Side-chain replacements in a minibinder against a PTS EIIB protein

The target, a PTS EIIB type-2 domain-containing protein from a Chloroflexota bacterium: MVTKRADEVKLVVFVCEAGMGSSLIGANQLKKRIKDAKLDVRVIHSPVNEIPAETDIVVAHEGLAARARKVAPSAVVLTFRNFMNNTASDQLLRSLIAGEQISADGQSS

The starting minibinder, 92 residues long: SMMLKRAIRREMRKIRRGMREVDALGDTRDARAMRRAVRNIEGRARAALGDPNASDRALRNFVIFQMLLLEVLRNYAEERRAELRAAGLLPS

In silico complex, binder last:
């Protein structure tokens, strides 16, 4: 299972399906929250097949998770089910602020 | 209601203007993604405006979605202008 320490995270990629405004909105909101928290973390938006190799964290709808893991096997892939309640972004932000380890599989032991 | 449908039309005009500003700043991958999203939301606005059975809650939620997308366009344009100015490719 891939994990990252909070201080290792430099690049977060919000993954979208083409043409869906909700992913753009989600990325913009995460970017603002990271800026407001004064974290030195870059947030970008990308189609799943174009995730940069240096990506530390992927935030993706669960329907894209398998593809994201294949394209970026070294990144932690955090998923959400509902755009209006993006649990992945909330989890990421809490962990970054607290300086805690980030893991995709907090649900499996 | 007619007031919420007027708000949808107003927000759509703002979104179109915001997209023109984005387009004027260069054809980037992000700009193309935003253009696709604007086309999608135009279709959804048309559907909402033409639906006599649309609830006030659904219309309000759509206006909120429009406002959030407009914020994306404006933030992108602001950041893009700053990049271009720093590179000497945009006046003041």
């Amino acid at each position: 299972m891939v994990t990252k320490r909070a201080d290792e995270v430099k690049l977060v990629v919000f993954v979208c399906e083409a043409g869906m405004g909700s992913s753009l909105i989600g990325a913009n909101q995460l970017k603002k929250r990271i800026k407001d928290a004064k974290l030195d973390v870059r947030v970008i938006h990308s189609p799943v097949n174009e995730i940069p190799a240096e990506t530390d964290i992927v935030v993706a709808h669960e329907g894209l998770a398998a593809r994201a893991r294949k394209v970026a096997p070294s990144a932690v892939v955090l998923t959400f089910r509902n755009f209006m309640n993006n649990t992945a972004s909330d989890q990421l932000l809490r962990s970054l602020i607290a300086g805690e380890q980030i893991s995709a599989d907090g649900q499996s032991s | 209601s007619m007031m919420l449908k007027r708000a949808i039309r107003r927000e759509m005009r703002k979104i179109r203007r915001g997209m023109r500003e984005v387009d004027a700043l260069g054809d980037t991958r992000d700009a193309r993604a935003m253009r696709r999203a604007v086309r999608n939301i135009e279709g959804r606005a048309r559907a909402a405006l033409g639906d006599p059975n649309a609830s006030d809650r659904a219309l309000r939620n759509f206006v909120i979605f429009q406002m959030l997308l407009l914020e994306v366009l404006r933030n992108y344009a602001e950041e893009r202008r700053a990049e271009l100015r720093a590179a000497g490719l945009l006046p003041s």

The site centers on a helical stretch of the target, where small G21 and S22 lead into hydrophobic L24 and I25, then polar N28, Q29, K31 and K32. Nearby lie the target's loop residues G19 and E50 and its strand residue H45.

On the binder's third helix, F65 covers target G21, S22 and I25, L68 rests on target I25, and V72 meets target L24, I25 and N28. Binder N75 hydrogen-bonds to target N28, and E79 forms a salt bridge with target K31. From the second helix, R29 pairs with target E50.

Every structure and binding effect here is a computational prediction, not a measurement. Each trial makes replacements in the parent, the best binder so far, and is compared with it.

1. What does L69V do to affinity for the target? It is predicted to reduce it sharply. Binder L69 only grazes target I25, and with valine the binder cannot be placed reliably. A shorter, beta-branched side chain may offer less reach and suit the helix less well.

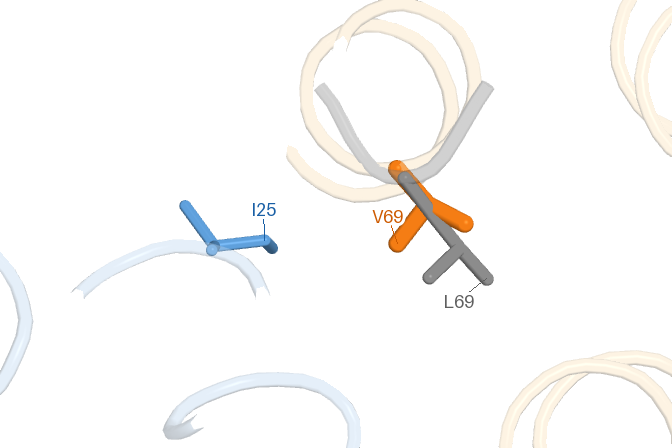
L69V beside target I25, with the old side chain gray, the new one orange and the target blue. These views use one predicted model apiece and draw its polar contacts as dashes; the discussion ignores those that don't recur across predictions.

2. Weaker or stronger: the binder with F65M? Weaker, by prediction. Phenylalanine lies across target G21, S22 and I25, whereas methionine just brushes I25. Glycine leaves backbone exposed, and a flat ring probably covers that surface better than a flexible chain.

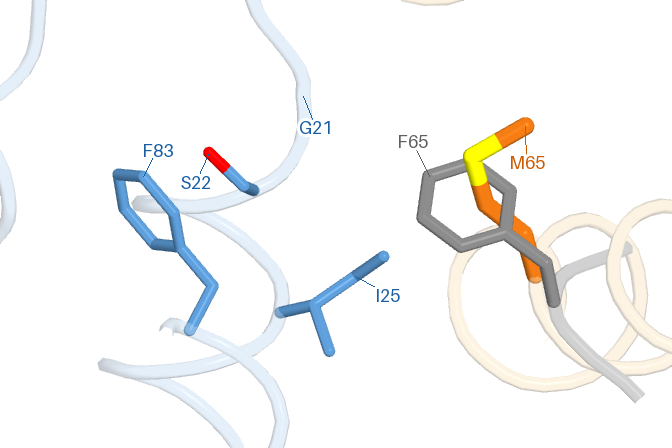
F65M with target G21, S22, I25 and F83.

3. If only improved binding counts, does R29Q with M34L, R36L and L68T qualify? It doesn't; predicted binding falls steeply. The variant has no dependable bound position. Removing the charge that pairs with target E50 and shortening the side chain against target I25 could both hurt, but no replacement is isolated.

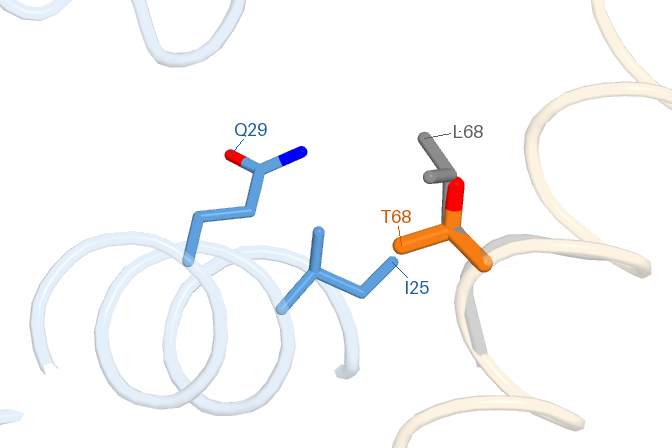
L68T near target I25 and Q29, with the variant overlaid on the parent's pose.

4. Suppose E71I is present. Does the binder become poorer? Yes, it is predicted to. Glutamate and isoleucine both skim target N28, so the contacts do not explain the loss. A hydrophobic group may be ill suited to this polar edge.

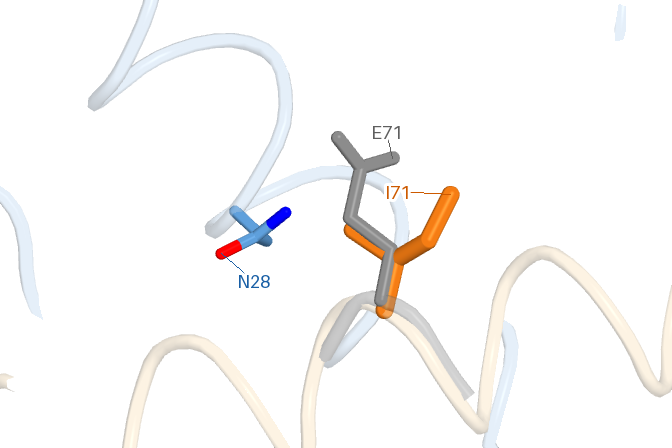
E71I beside target N28.

5. What does L69F do to affinity? It raises predicted affinity. Where leucine hardly reaches target I25, phenylalanine settles against target G21, L24 and I25, and binder N75 also fits more closely against target N28. The larger ring seems to fill space that leucine leaves open, consistent with the loss on shrinking to valine. L69F is carried forward.

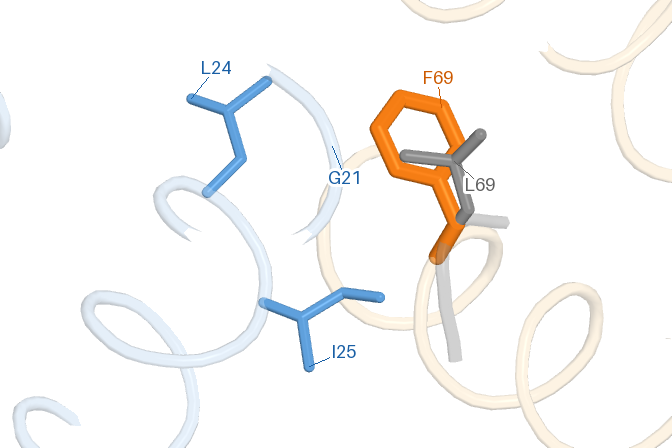
L69F with target G21, L24 and I25.

6. Is the binder weaker or stronger with A37M? Much weaker, as computed. Alanine lightly touches target M20, G21 and L24. Methionine presses on target G21, while binder F65 and F69 both lose their hold on that glycine. The added bulk appears to crowd the rings off it.

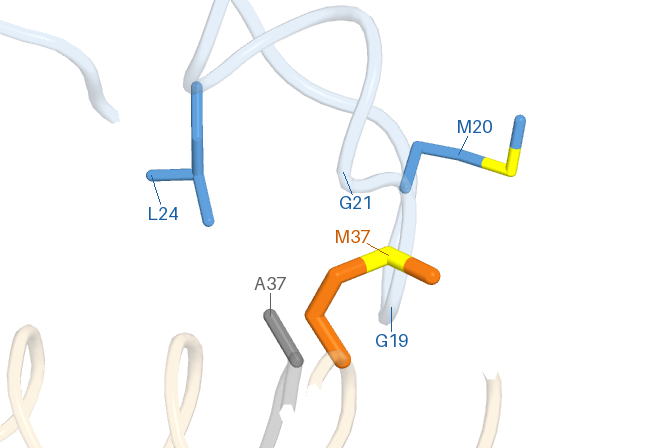
A37M with target G19, M20, G21 and L24.

7. On a budget that covers only improvements, does R29E with A33H qualify? No; modelled binding goes down. Reversing the charge at binder position 29 removes the salt bridge to target E50, while histidine, like alanine, only brushes target L24 and H45. The lost bridge may outweigh new packing of binder F65 against target S22 and binder L68 against target M84, though A33H could share the blame.

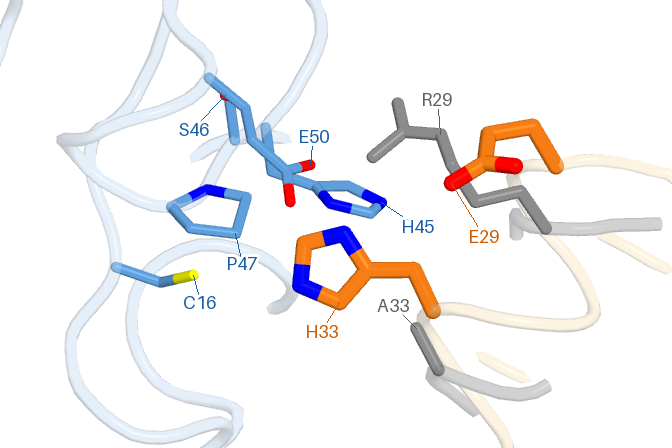
A33H and R29E with target H45, S46, P47 and E50.

8. Suppose A33G, F65L, L68F and E79Y come together. Is this a poorer binder? Yes, a far poorer one in the prediction. No trustworthy bound arrangement emerges. The set removes a ring over target G21 and the charge facing target K31, and glycine can loosen a helix, so several causes are plausible.

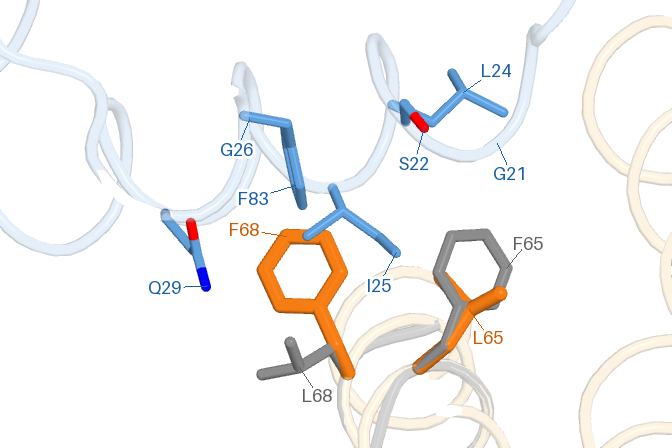
L68F and F65L near target G21, S22, I25 and Q29, with the variant overlaid on the parent's pose.

9. How do E71Q and N75D together affect affinity? They are predicted to raise it. In this parent, binder E71 forms a salt bridge with target K32. Glutamine gives that up, but D75 takes over the bridge while keeping the hydrogen bond to target N28. Binder F65 also gains contact with target S22. Position 75 may be the better home for the negative charge, since it serves both polar partners. Both replacements are carried forward.

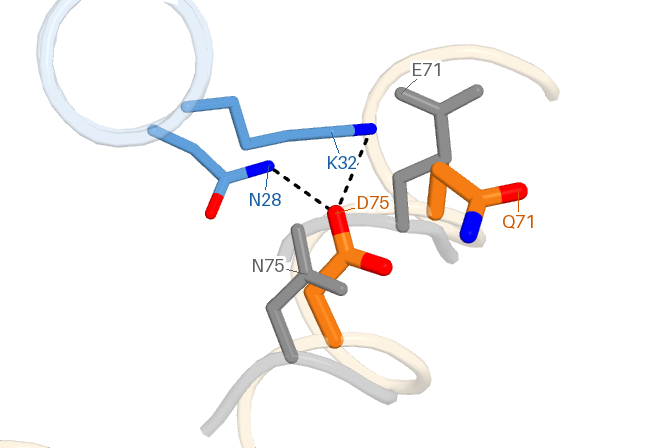
N75D and E71Q with target N28 and K32.

10. Weaker or stronger: the binder with A37M, F65M, L68M and E79Q? Far weaker, by prediction. Binder M37 meets target G21 and L24, and M68 adds contact with target M84. However, binder positions 65 and 69 both come off target G21, and the salt bridge to target K31 disappears. A37M and F65M each hurt alone in earlier parents and probably contribute here.

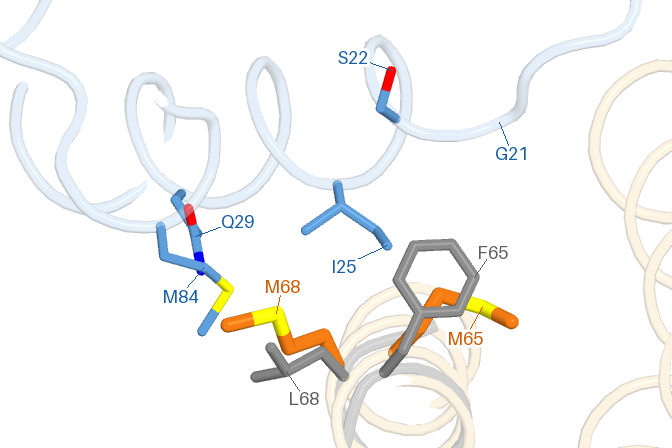
L68M and F65M with target G21, S22, I25, Q29 and M84.

11. If only tighter binders make the cut, does A33K with R36E, L68Q and D75A get through? It doesn't; expected binding drops greatly. How this variant sits on the target is uncertain. Alanine cannot reproduce aspartate's bonds to target N28 and K32, and glutamine is a less natural partner for target I25, though the individual costs are unknown.

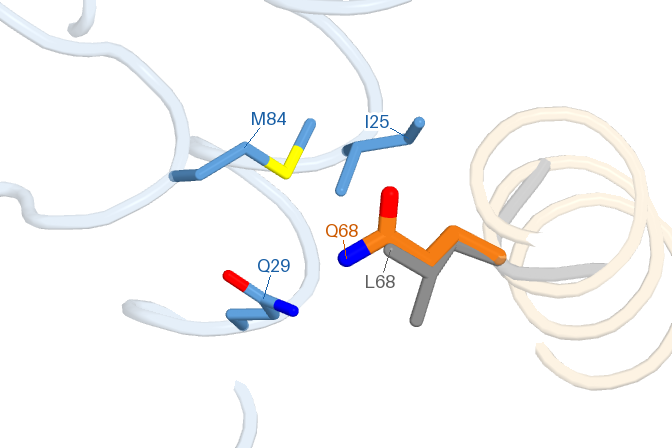
L68Q near target I25, Q29 and M84, with the variant overlaid on the parent's pose.

12. Suppose the binder carries R29N, A37G, D75E and E79V. Does it bind more poorly? Yes, much more poorly, as modelled. It adopts a different pose, with E75 against target N82, F83 and M84 and hydrogen-bonded to the F83 backbone, and V79 against target M84. The bridges to target E50, K32 and K31 are gone, suggesting that they help orient the parent.

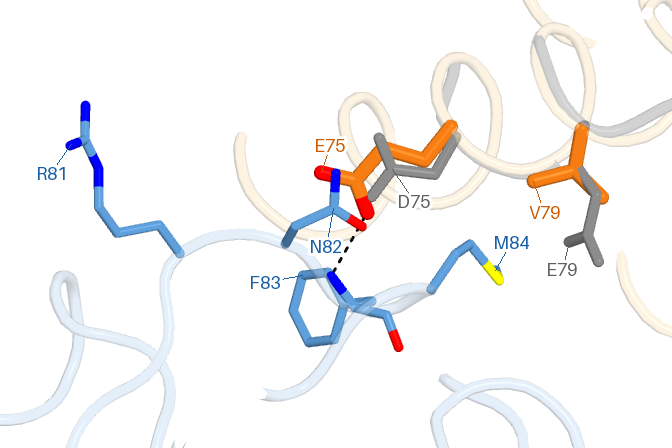
D75E and E79V near target R81, N82, F83 and M84, with the parent overlaid on the variant's pose.

13. What does Y76H do to affinity? It leaves predicted affinity about the same. Neither tyrosine nor histidine engages the target consistently, which probably explains the tolerance. The parent keeps Y76.

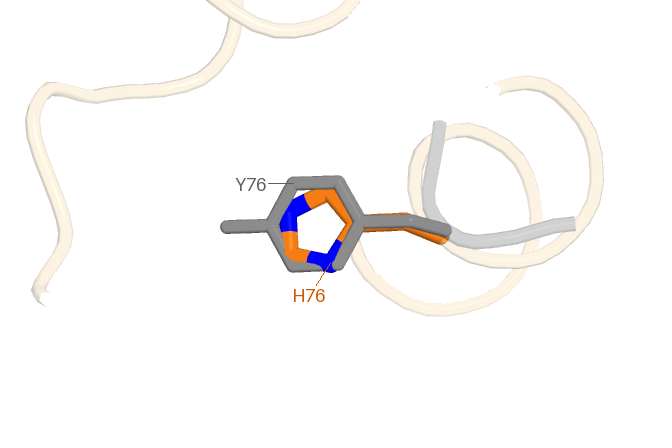
Y76H on the binder.

14. Do R36N and F69A make the binder weaker or stronger? Far weaker, in the computation. Alanine trades the ring's coverage of target G21, L24 and I25 for a faint touch on I25, and position 36 loses its slight contact with target G19. The bridges to target E50 and K31 also vanish, as does a hydrogen bond from binder D30 to target H45. The ring may steady the whole interface, although R36N could contribute to the loss.

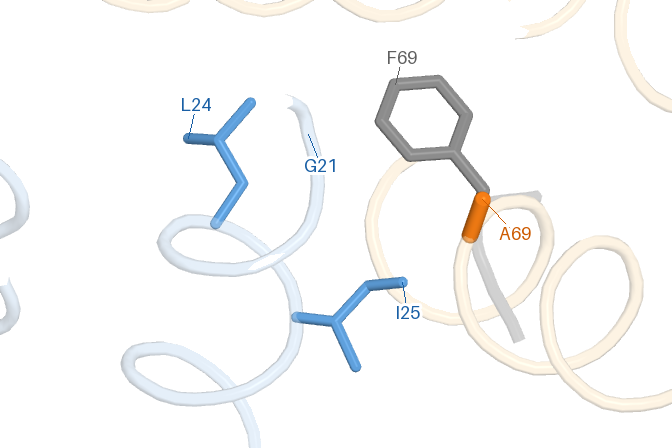
F69A with target G21, L24 and I25.

15. With room only for improvements, does M34H with R46K, M67R and Y76H qualify? It does; predicted binding goes up. Binder H34 rests against target L24, which methionine only skims. Binder N40 gains a hydrogen bond to the backbone of target G19, while binder V72 loses its packing with target L24. The other replaced positions make no lasting contact before or after, so M34H is a plausible but unproven source of the gain. All four are carried forward.

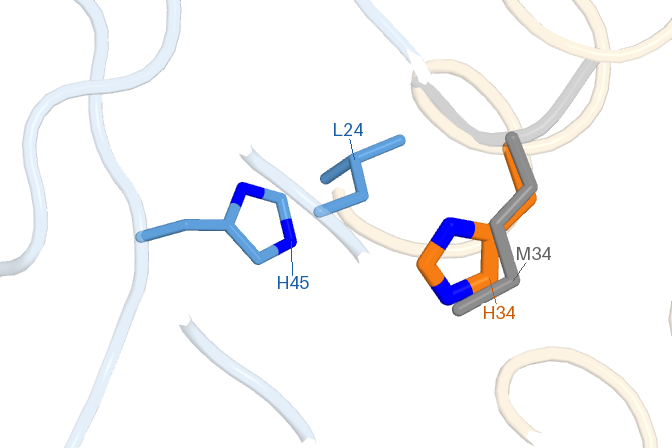
M34H with target L24 and H45.

16. Suppose D30L is introduced. Does the binder become poorer? Yes, far poorer by prediction. Aspartate and leucine both lie against target H45, so the contacts leave the drop unexplained. A small, charged side chain may complement that histidine in a way a hydrocarbon cannot.

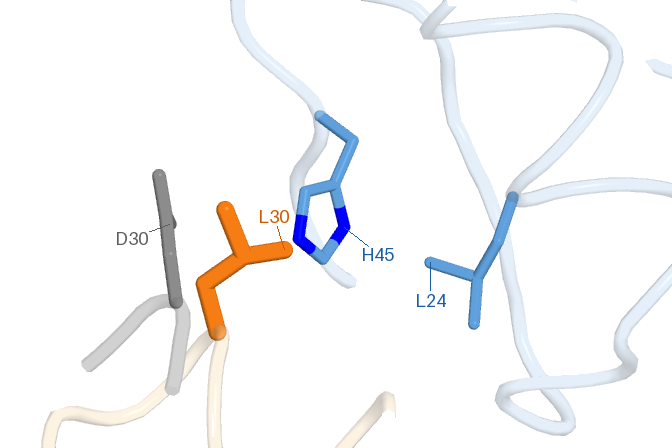
D30L with target L24 and H45.

17. What do D30F and F65L do to affinity? They greatly reduce computed affinity. Binder F30 still meets target H45, but L65 keeps only a glancing contact with target I25. Binder R29 and N40 lose their hydrogen bonds to the backbone of target H45 and G19, respectively, although V72 regains target L24. Both replacements may hurt, as both echo earlier single losses at these positions.

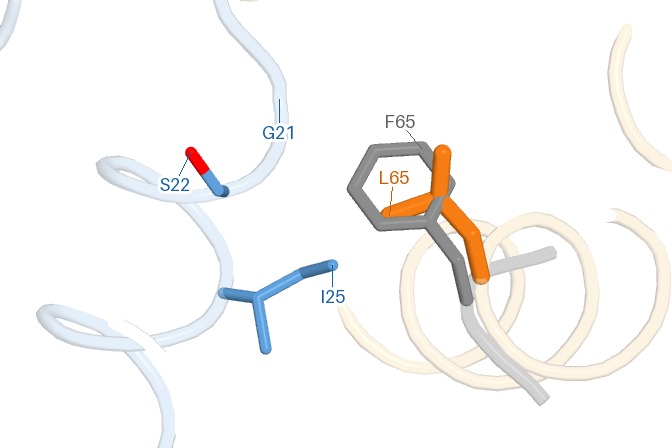
F65L with target G21, S22 and I25.

The best design overall comes from trial 15 and carries M34H, R46K, M67R, L69F, E71Q, N75D and Y76H. It is predicted to bind far better than the starting design, and its interface is modelled with confidence.

Its sequence: SMMLKRAIRREMRKIRRGMREVDALGDTRDARAHRRAVRNIEGRAKAALGDPNASDRALRNFVIFQRLFLQVLRDHAEERRAELRAAGLLPS

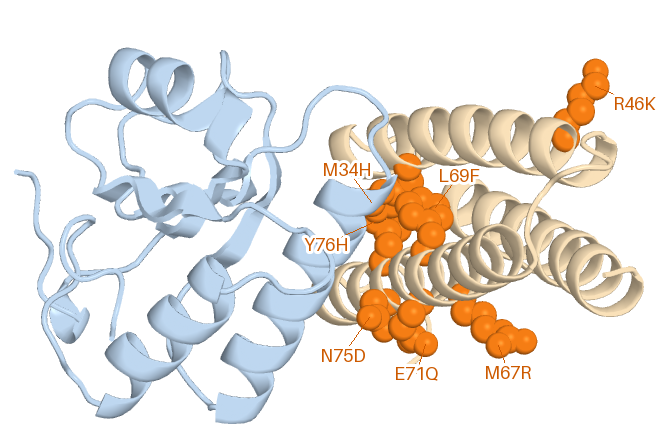
The final complex, with the target pale blue, the binder pale orange and the side chains that differ from the start as orange spheres.

For this target, the predictions favor a hydrophobic center built on phenylalanines at binder positions 65 and 69, covering target G21, S22, L24 and I25. Binder L68 and V72 add support on target I25, and H34 on target L24.

Around that center they favor matched polar partners: binder R29 for target E50, D75 for target N28 and K32, and E79 for target K31, although the evidence for these comes from combined replacements. Binder D30 suits target H45, and N40 supplies a hydrogen bond to the backbone of target G19.

The predictions disfavor giving up either ring, placing a bulky side chain at binder position 37, making positions 30 or 71 hydrophobic, and leaving the target's flanking charges without partners.